# Mutating a minibinder against a bacterial DnaA-homolog protein

The starting design is a 78-residue minibinder that rests its second and third helices against a bacterial DnaA-homolog protein. All structures and binding outcomes here are computed, not measured.

Target sequence: MQPLQYTLAVTLPEDETLDSFYAGAQSAAVAYLKHYLGQSTAQNPLYLFGASGSGKSHLLYAACVQAQEQGLTSQLVALDECRQFSPRLLDNLEHLDLVCLDNIQAIAGELSWQTAVFDLYNRMLEQGKALIIVGNQAPAQLGLQLADLVSRLQACTSFQLRLLTDDDKQKLLQQKARLRGMELPDEVARYLLNHQDRDIRALVATLDKLDKATLVHQRKLTIPFVKEILN

Starting design: SPPLDDAAQQAWYERVLREFNERAKGARSYEDIFDIHEELTTEFFRGTRGSNIELRRGQFEALHDAFMRALDAFKAAQ

Predicted structure:
């Protein structure tokens, strides 16, 4: 596993941009993110939270890609993967234009990591640098022990990302397919959502498999063909 | 002494990055990699004090990326 290399700027996928993110039910969060990244001096850090499948990871990666396109420096720290290391990993990150912390709930029970995130929060705020934190629940429900960190998260500008409707998920899946150079018919997209894993990240991996299969077998992307490949 | 101009700052950065990569290969633990990174980051910021801030941000981004890659490489070798 090489999670640190994939979660940093070097491995950001092109198809994970703010423009490629289907705004539908989440349009306020996307608009605010574009504004937040456009400021020369960032103010209150941003906290995004929601259940699995709400598009949190897409939105976070899109923010990093947007920052890179603007010539801003950035780092994404996936806390569920990085907590195996020393919290000194967060040292000096306030010298970057943007820091993104994913999966803040992962450091519940890790007081040293909670302290390090609290300190980073303060350093980013003092330097006017952009900080985006992502979690699975509202701050009080994260199970964090450090009250100071909970208080900082509660002071963030925050958005709750709601689960996408089936229609939203279909459109998002078709948008991701188009960015990969494939056209996903409505019926196939709906089939995938209804008969496969409903997690968009898992479905994206399925798209890559289907794209390869259509090239190898020289066949159109139809429900019978999809069933042959996936079953 | 006076701040480095951009070319001297770039040369300083390249020296720090090269030294990090060389020393990290010989690391015996994650703690060694962290200690090497802390030492060389301190040296980098001290040597670039008052120099081009915009250039320094990109240089530090690359140093931190190398640090993360070194942690991954060490883990894979275990």
């Amino acid at each position: 596993m090489q999670p640190l290399q994939y979660t940093l700027a070097v491995t950001l996928p092109e198809d994970e941009t703010l423009d490629s993110f289907y705004a539908g039910a989440q349009s306020a969060a996307v608009a605010y993110l574009k504004h937040y990244l456009g400021q020369s001096t960032a103010q209150n850090p941003l906290y995004l939270f929601g259940a699995s499948g709400s598009g949190k990871s897409h939105l976070l990666y899109a923010a990093c890609v947007q920052a890179q396109e603007q010539g801003l420096t950035s780092q994404l720290v996936a806390l569920d993967e990085c907590r195996q290391f020393s919290p000194r990993l967060l040292d000096n990150l306030e010298h970057l234009d943007l820091v993104c912390l994913d999966n803040i709930q992962a450091i519940a029970g890790e007081l040293s990591w909670q302290t390090a995130v609290f300190d980073l929060y303060n350093r980013m705020l003092e330097q006017g640098k952009a900080l985006i934190i992502v979690g699975n629940q509202a701050p009080a429900q994260l199970g964090l022990q450090l009250a100071d960190l909970v208080s900082r998260l509660q002071a963030c500008t925050s958005f709750q990302l709601r689960l996408l409707t089936d229609d939203d998920k279909q459109k998002l899946l078709q948008q991701k397919a188009r960015l990969r150079g494939m056209e996903l018919p409505d019926e196939v997209a709906r089939y995938l959502l209804n008969h496969q894993d409903r997690d968009i990240r898992a479905l994206v991996a399925t798209l890559d498999k289907l794209d390869k299969a259509t090239l190898v077998h020289q066949r159109k992307l139809t429900i019978p063909f999809v069933k042959e490949i996936l079953n | 002494s006076p701040p480095l101009d951009d070319a001297a700052q770039q040369a300083w950065y390249e020296r720090v990055l090269r030294e990090f990569n060389e020393r990290a290969k010989g690391a015996r633990s994650y703690e060694d990699i962290f200690d090497i990174h802390e030492e060389l980051t301190t040296e980098f910021f001290r040597g670039t004090r008052g120099s081009n801030i915009e250039l320094r941000r990109g240089q530090f981004e690359a140093l931190h990326d190398a640090f993360m890659r070194a942690l991954d490489a060490f883990k894979a070798a275990q």

From helix 2, the binder's Tyr30 and Phe34 cover target Phe85, while its Asp35 and Glu38 form salt bridges with target Arg88. Helix 3 lays Phe60, His64 and Met68 along the target's Leu96, Leu93 and Leu89, and pairs Arg57 with target Asp97.

## Tyr30Pro + Phe34Ile

Does Tyr30Pro + Phe34Ile raise binding?

Result: It doesn't; predicted binding falls sharply.

Both original rings lie against target Phe85, with binder Phe34 also reaching target Ser86, Arg88 and Leu89. The variant has no reliable placement. Lost aromatic surface could be responsible, as could proline's disruption of helix 2.

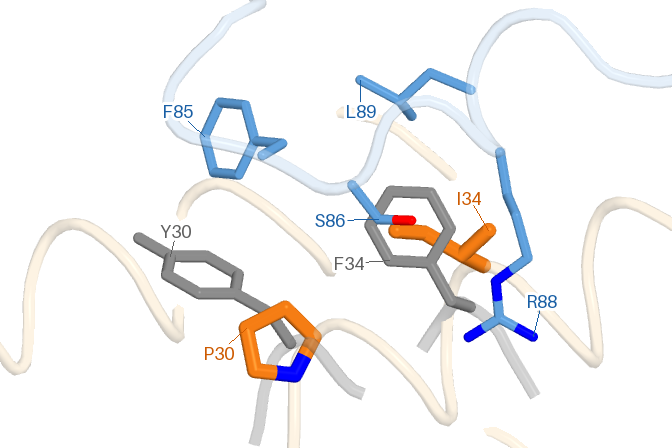
Tyr30Pro + Phe34Ile near target Phe85, Ser86, Arg88 and Leu89, with old side chains gray, new ones orange and target residues blue. Only one of the repeated predictions is pictured each time, with dashes for its possible hydrogen bonds; only those that persist from model to model count as bonds in the text.

## Arg57Lys

How should Arg57Lys rank against the starting design?

Result: Above it in predicted binding, making this the best design so far.

Arginine pairs with target Asp97 but also sits near the target's positive Lys129. Lysine keeps the salt bridge, nestles against Asp97 and avoids that close approach, probably easing repulsion.

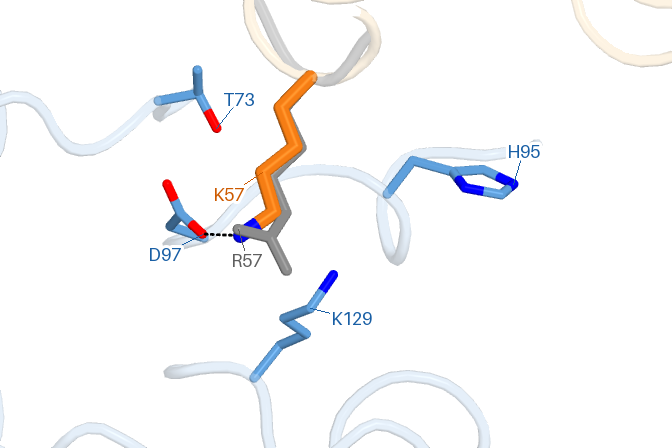
Arg57Lys beside target Asp97 and Lys129.

## Lys57Ile + Asp65Leu

How does Lys57Ile + Asp65Leu affect recognition of the target?

Result: Predicted recognition suffers badly, and the pair is dropped.

Isoleucine cannot form a salt bridge with target Asp97, while leucine replaces a helix 3 aspartate that grazes target Gln75. No convincing complex emerges. The lost bridge is a plausible cause, though either mutation may contribute.

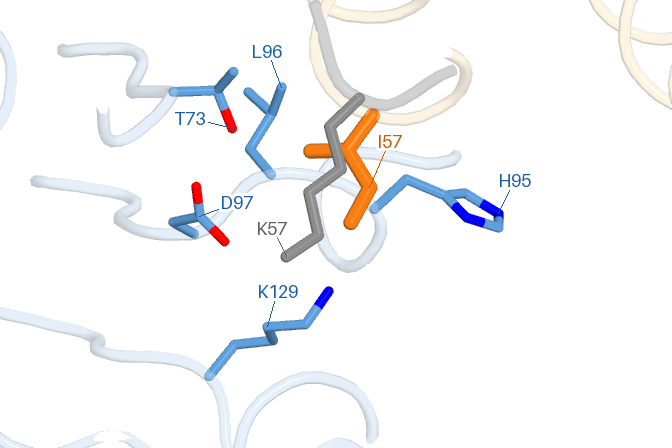
Lys57Ile overlaid on the earlier pose, near target Asp97 and Lys129.

## Glu31Gly + Thr41Asn

Does Glu31Gly + Thr41Asn strengthen binding?

Result: No, computed binding is much weaker, so neither mutation stays.

On helix 2, Glu31 pairs with target Arg88 and Thr41 brushes target Asn92. How the variant sits is uncertain. Glycine removes a charge and may loosen the helix, but its effect cannot be separated from asparagine's.

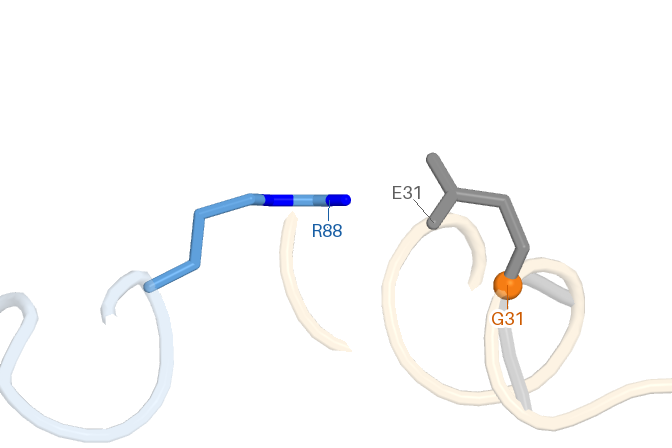
Glu31Gly overlaid on the earlier pose, beside target Arg88.

## Arg69Lys + Asp72Asn

Where does Arg69Lys + Asp72Asn rank against the best design so far?

Result: Far below it in predicted binding, and it is set aside.

Neither side chain at binder position 69 engages the target steadily. One turn along helix 3, Asn72 meets target Leu8, where aspartate only skims target Pro3. These modest changes don't explain so large a drop.

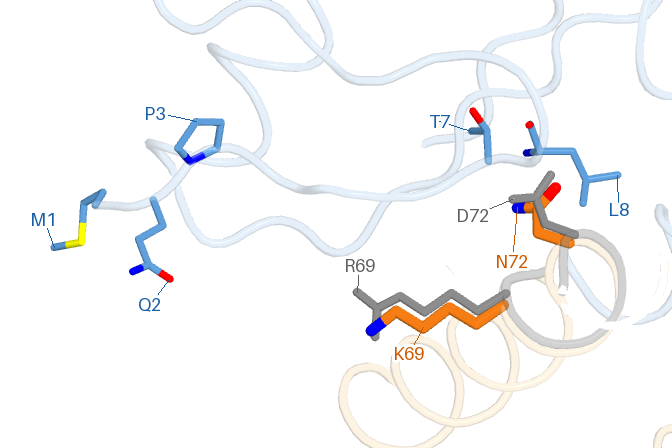
Arg69Lys + Asp72Asn near target Pro3, Thr7 and Leu8.

## Phe60Leu

What does Phe60Leu do to recognition?

Result: Modelled recognition suffers greatly, so phenylalanine stays.

The helix 3 ring spans target Asn92, Leu93, His95 and Leu96. With leucine, the binder finds no dependable fit, suggesting that hydrophobicity alone is not enough here.

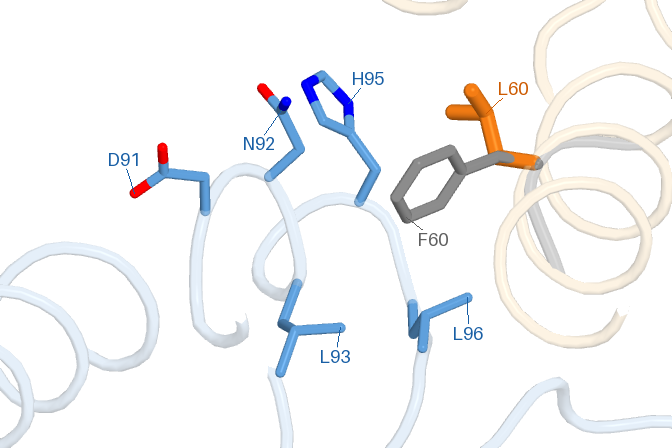
Phe60Leu overlaid on the earlier pose, among target Asn92, Leu93, His95 and Leu96.

## Glu38Met

Does Glu38Met improve binding?

Result: It doesn't; it lowers predicted binding and is not kept.

On helix 2, glutamate's salt bridge with target Arg88 gives way to methionine resting against target Asp91. A greasy side chain beside a carboxylate may be a poor exchange.

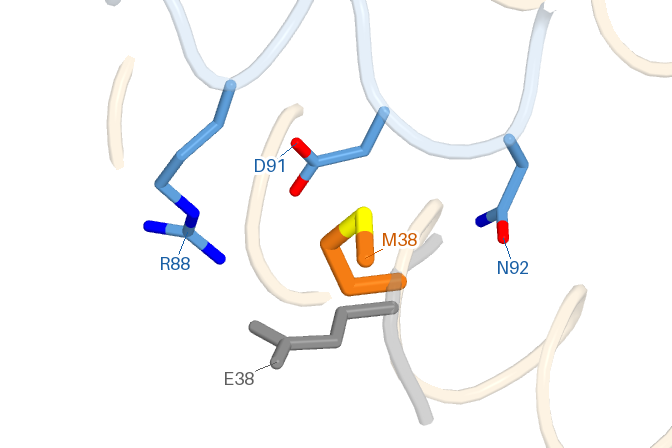
Glu38Met near target Arg88, Asp91 and Asn92.

## Phe67Met

How does Phe67Met compare with the best design so far?

Result: It ranks far higher in predicted binding and is carried forward with Lys57.

Phenylalanine presses on target Leu89, which methionine hardly reaches. Its helix 3 neighbors gain, however: His64 now meets target Leu89, and Met68 meets target Thr7 and Gln75. The slimmer, more flexible side chain may let the helix settle better.

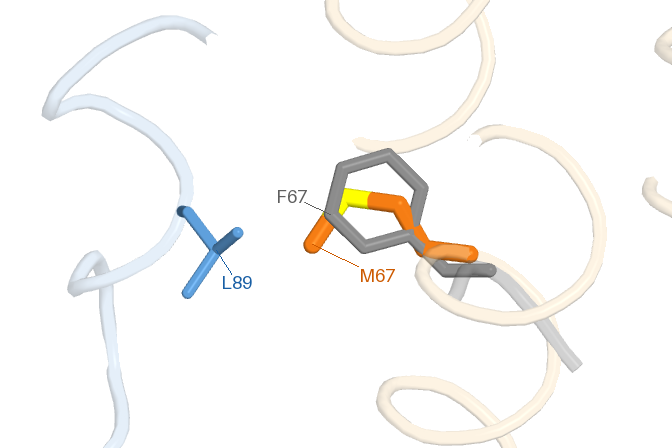
Phe67Met beside target Leu89.

## Lys57Gln

How does recognition respond to Lys57Gln?

Result: It is predicted to suffer severely, so lysine remains.

Binder Lys57 lies against target Thr73 and forms a salt bridge with target Asp97. Glutamine is polar but neutral, and leaves no credible bound arrangement. This single mutation suggests that the positive charge matters.

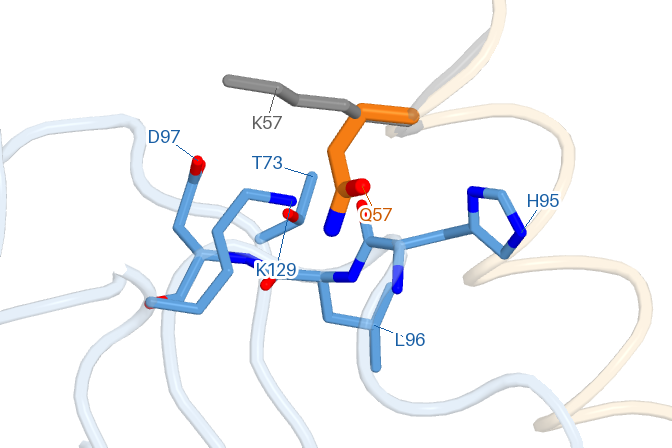
Lys57Gln overlaid on the earlier pose, near target Thr73 and Asp97.

## Phe60Ile

Does Phe60Ile raise binding?

Result: It doesn't; predicted binding is flat, and phenylalanine is retained.

The ring covers target Asn92, Leu93 and Leu96, whereas isoleucine leans on target His95. The contacts don't explain why isoleucine is tolerated when leucine is not. Shape may matter, as may the binder's Met67, absent from the leucine variant.

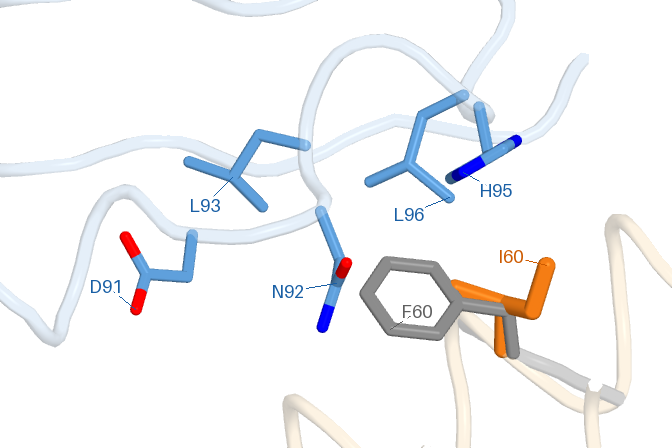
Phe60Ile among target Asn92, Leu93, His95 and Leu96.

## Asp65Asn + Asp72Phe

Where should Asp65Asn + Asp72Phe rank?

Result: Above the best design so far in computed binding, so both mutations are kept.

Binder Asn65 preserves a hydrogen bond to target Gln75. Position 72 trades a hydrogen bond with the backbone of target Leu8 for packing against target Glu81, Cys82 and Phe85, while binder Met68 loses target Gln75. The new ring contacts or the reduced negative charge could help; this step isolates neither mutation.

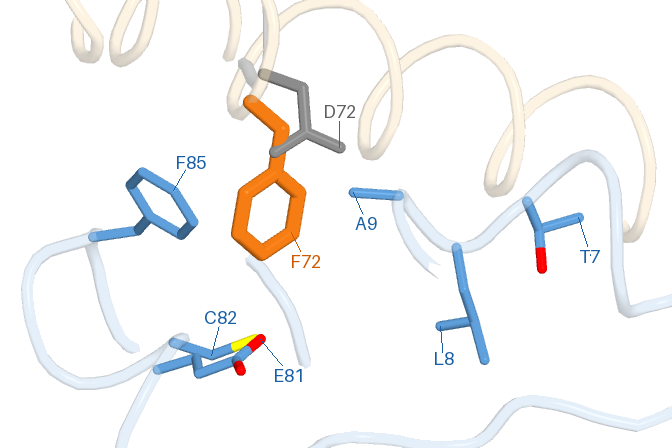
Asp72Phe near target Leu8, Glu81, Cys82 and Phe85.

## Gly58Lys

What effect does Gly58Lys have on recognition?

Result: Predicted recognition looks essentially the same, and glycine stays.

Glycine on helix 3 only grazes target Met1 and Thr73. Lysine rests on that threonine, binder Glu31 pairs with target Arg88, and binder Phe72 reaches target Tyr6. Added contacts evidently need not improve a design.

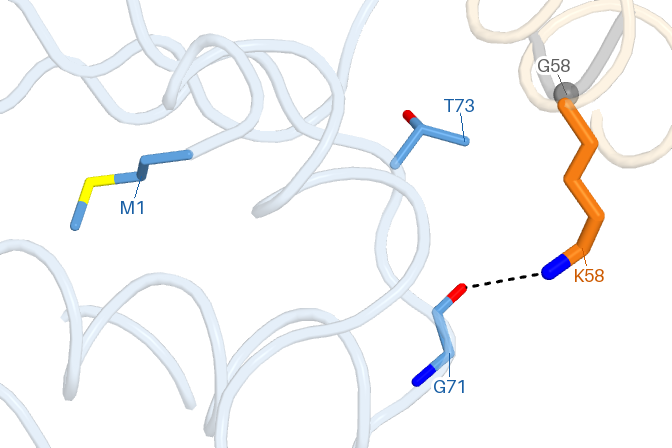
Gly58Lys near target Met1, Gly71 and Thr73.

## Gln59Val + Glu61Val

Does Gln59Val + Glu61Val tighten binding?

Result: No, it weakens predicted binding and is discarded.

Binder position 59 loses a faint touch on target Met1. Val61 still meets target Thr73 and Leu96 but lacks glutamate's hydrogen bond to the backbone of target Ser74. The binder shifts, and among other rearrangements its Phe34 loses a backbone hydrogen bond to target Arg88. These lost bonds may outweigh the contacts gained elsewhere.

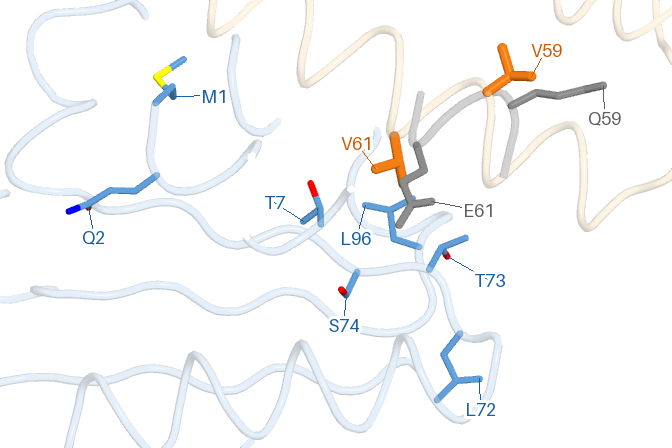
Gln59Val + Glu61Val near target Met1, Thr73, Ser74 and Leu96.

## Arg49Glu + Phe72Arg

How does Arg49Glu + Phe72Arg rank against the best design so far?

Result: Level with it in predicted binding, so it is not adopted.

Binder position 49, in a loop, makes no lasting target contact either way. Arg72 replaces the ring's packing with a salt bridge to target Glu81, and binder Glu31 and Lys75 gain polar contacts with target Arg88 and Gln84. These may compensate for the missing ring.

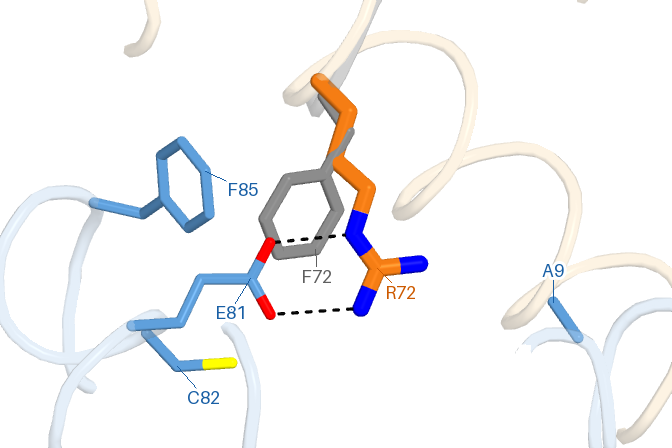
Phe72Arg near target Glu81, Cys82 and Phe85.

## Glu38Leu

How does Glu38Leu affect recognition?

Result: Computed recognition is about the same, and glutamate remains.

Leucine gives up the salt bridge and merely brushes target Arg88. That bridge appears dispensable in this design, so its loss alone may not explain methionine's earlier result.

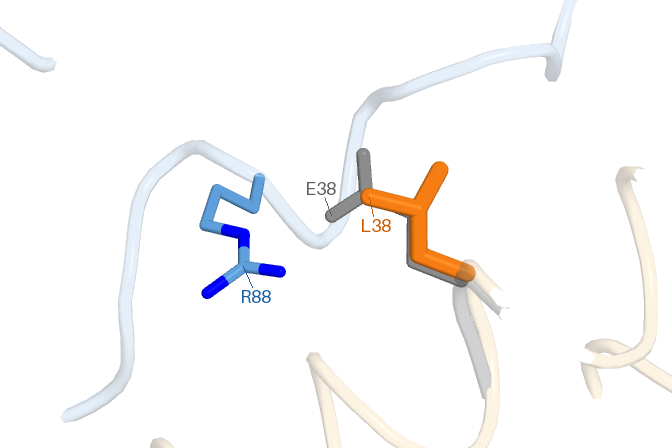
Glu38Leu beside target Arg88.

## Gly58Arg + His64Tyr

Does Gly58Arg + His64Tyr increase binding?

Result: It doesn't; predicted binding holds steady, and neither mutation is kept.

Binder Arg58 settles against target Thr73. Tyr64 retains histidine's packing on target Gln75, Leu89 and Leu93 and its hydrogen bond to the Leu89 backbone, but not the one to Gln75. Other changes may cancel out: binder Lys75 bonds to target Gln84, for instance, while binder Phe72 leaves target Glu81 and Cys82.

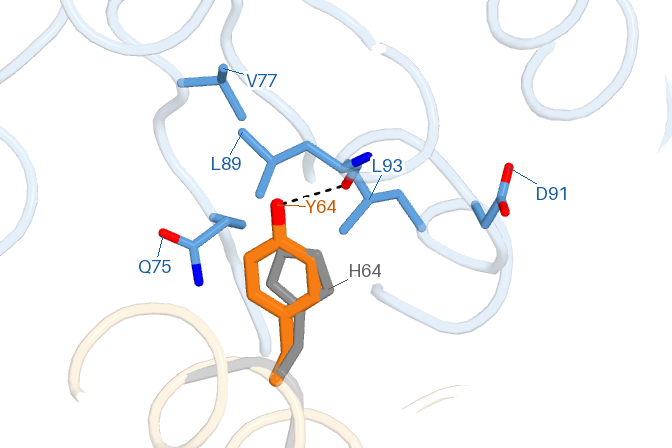
His64Tyr among target Gln75, Leu89 and Leu93.

## Asp35Gln + Leu71Ile

Where does Asp35Gln + Leu71Ile rank?

Result: Below the best design so far in predicted binding, so it is dropped.

On helix 2, Gln35 turns a salt bridge with target Arg88 into a glancing contact. On helix 3, Ile71 still meets target Phe85, but His64 loses packing on target Leu89 and Phe72 loses target Cys82. Either the missing charge or isoleucine's different branching could be responsible.

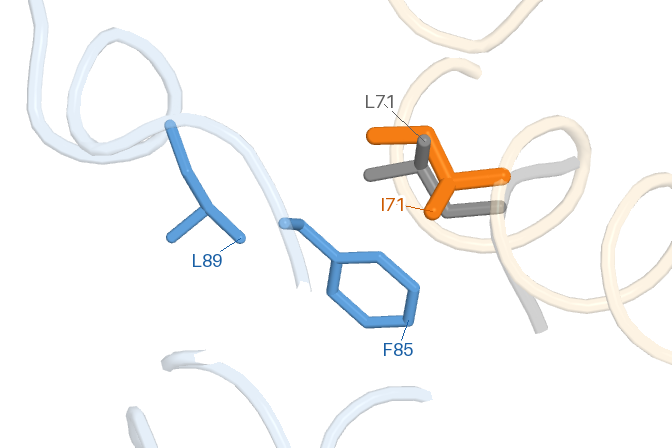
Leu71Ile near target Phe85 and Leu89.

## Arg57Lys + Asp65Asn + Phe67Met + Asp72Phe

The best design overall carries these four helix 3 mutations. It ranks far above the start in predicted binding, with a confidently modelled interface.

Final design: SPPLDDAAQQAWYERVLREFNERAKGARSYEDIFDIHEELTTEFFRGTRGSNIELRKGQFEALHNAMMRALFAFKAAQ

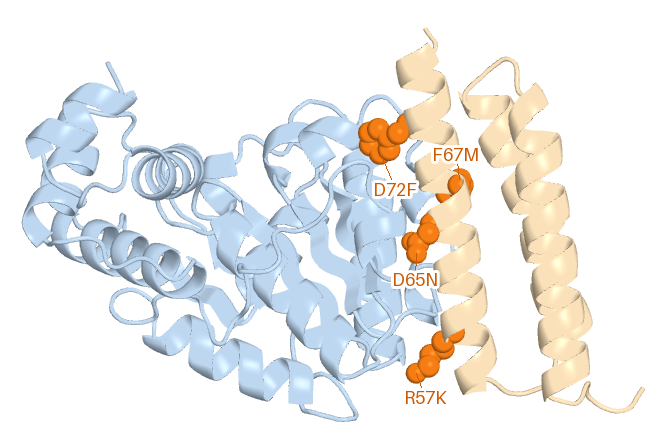
The final complex, with the target pale blue, the binder pale orange and side chains that differ from the start as orange spheres.

## What this target wants from a binder

The predictions favor a positive charge at binder position 57, facing target Asp97, with lysine ahead of arginine. They strongly prefer methionine to phenylalanine at 67, near target Leu89. Asn65 and Phe72 help as a pair, though arginine at 72 does about as well alongside Arg49Glu.

The modelled interface rests on binder Tyr30, Phe34 and Leu71 around target Phe85, and on binder Phe60, His64 and Met68 along the target's leucines. Isoleucine at 60 and tyrosine at 64 are tolerated in the designs tested. Among the binder's acids, Asp35 and Glu61 look worth keeping for target Arg88 and Ser74, although that evidence comes from paired mutations.

The predictions argue against a neutral residue at binder position 57 and, at least in the earlier designs, leucine at 60 or methionine at 38. Paired mutations also counsel against stripping helix 2 of its Tyr30 and Phe34 rings, putting proline or glycine into that helix, or assuming that mild swaps like Arg69Lys + Asp72Asn are harmless.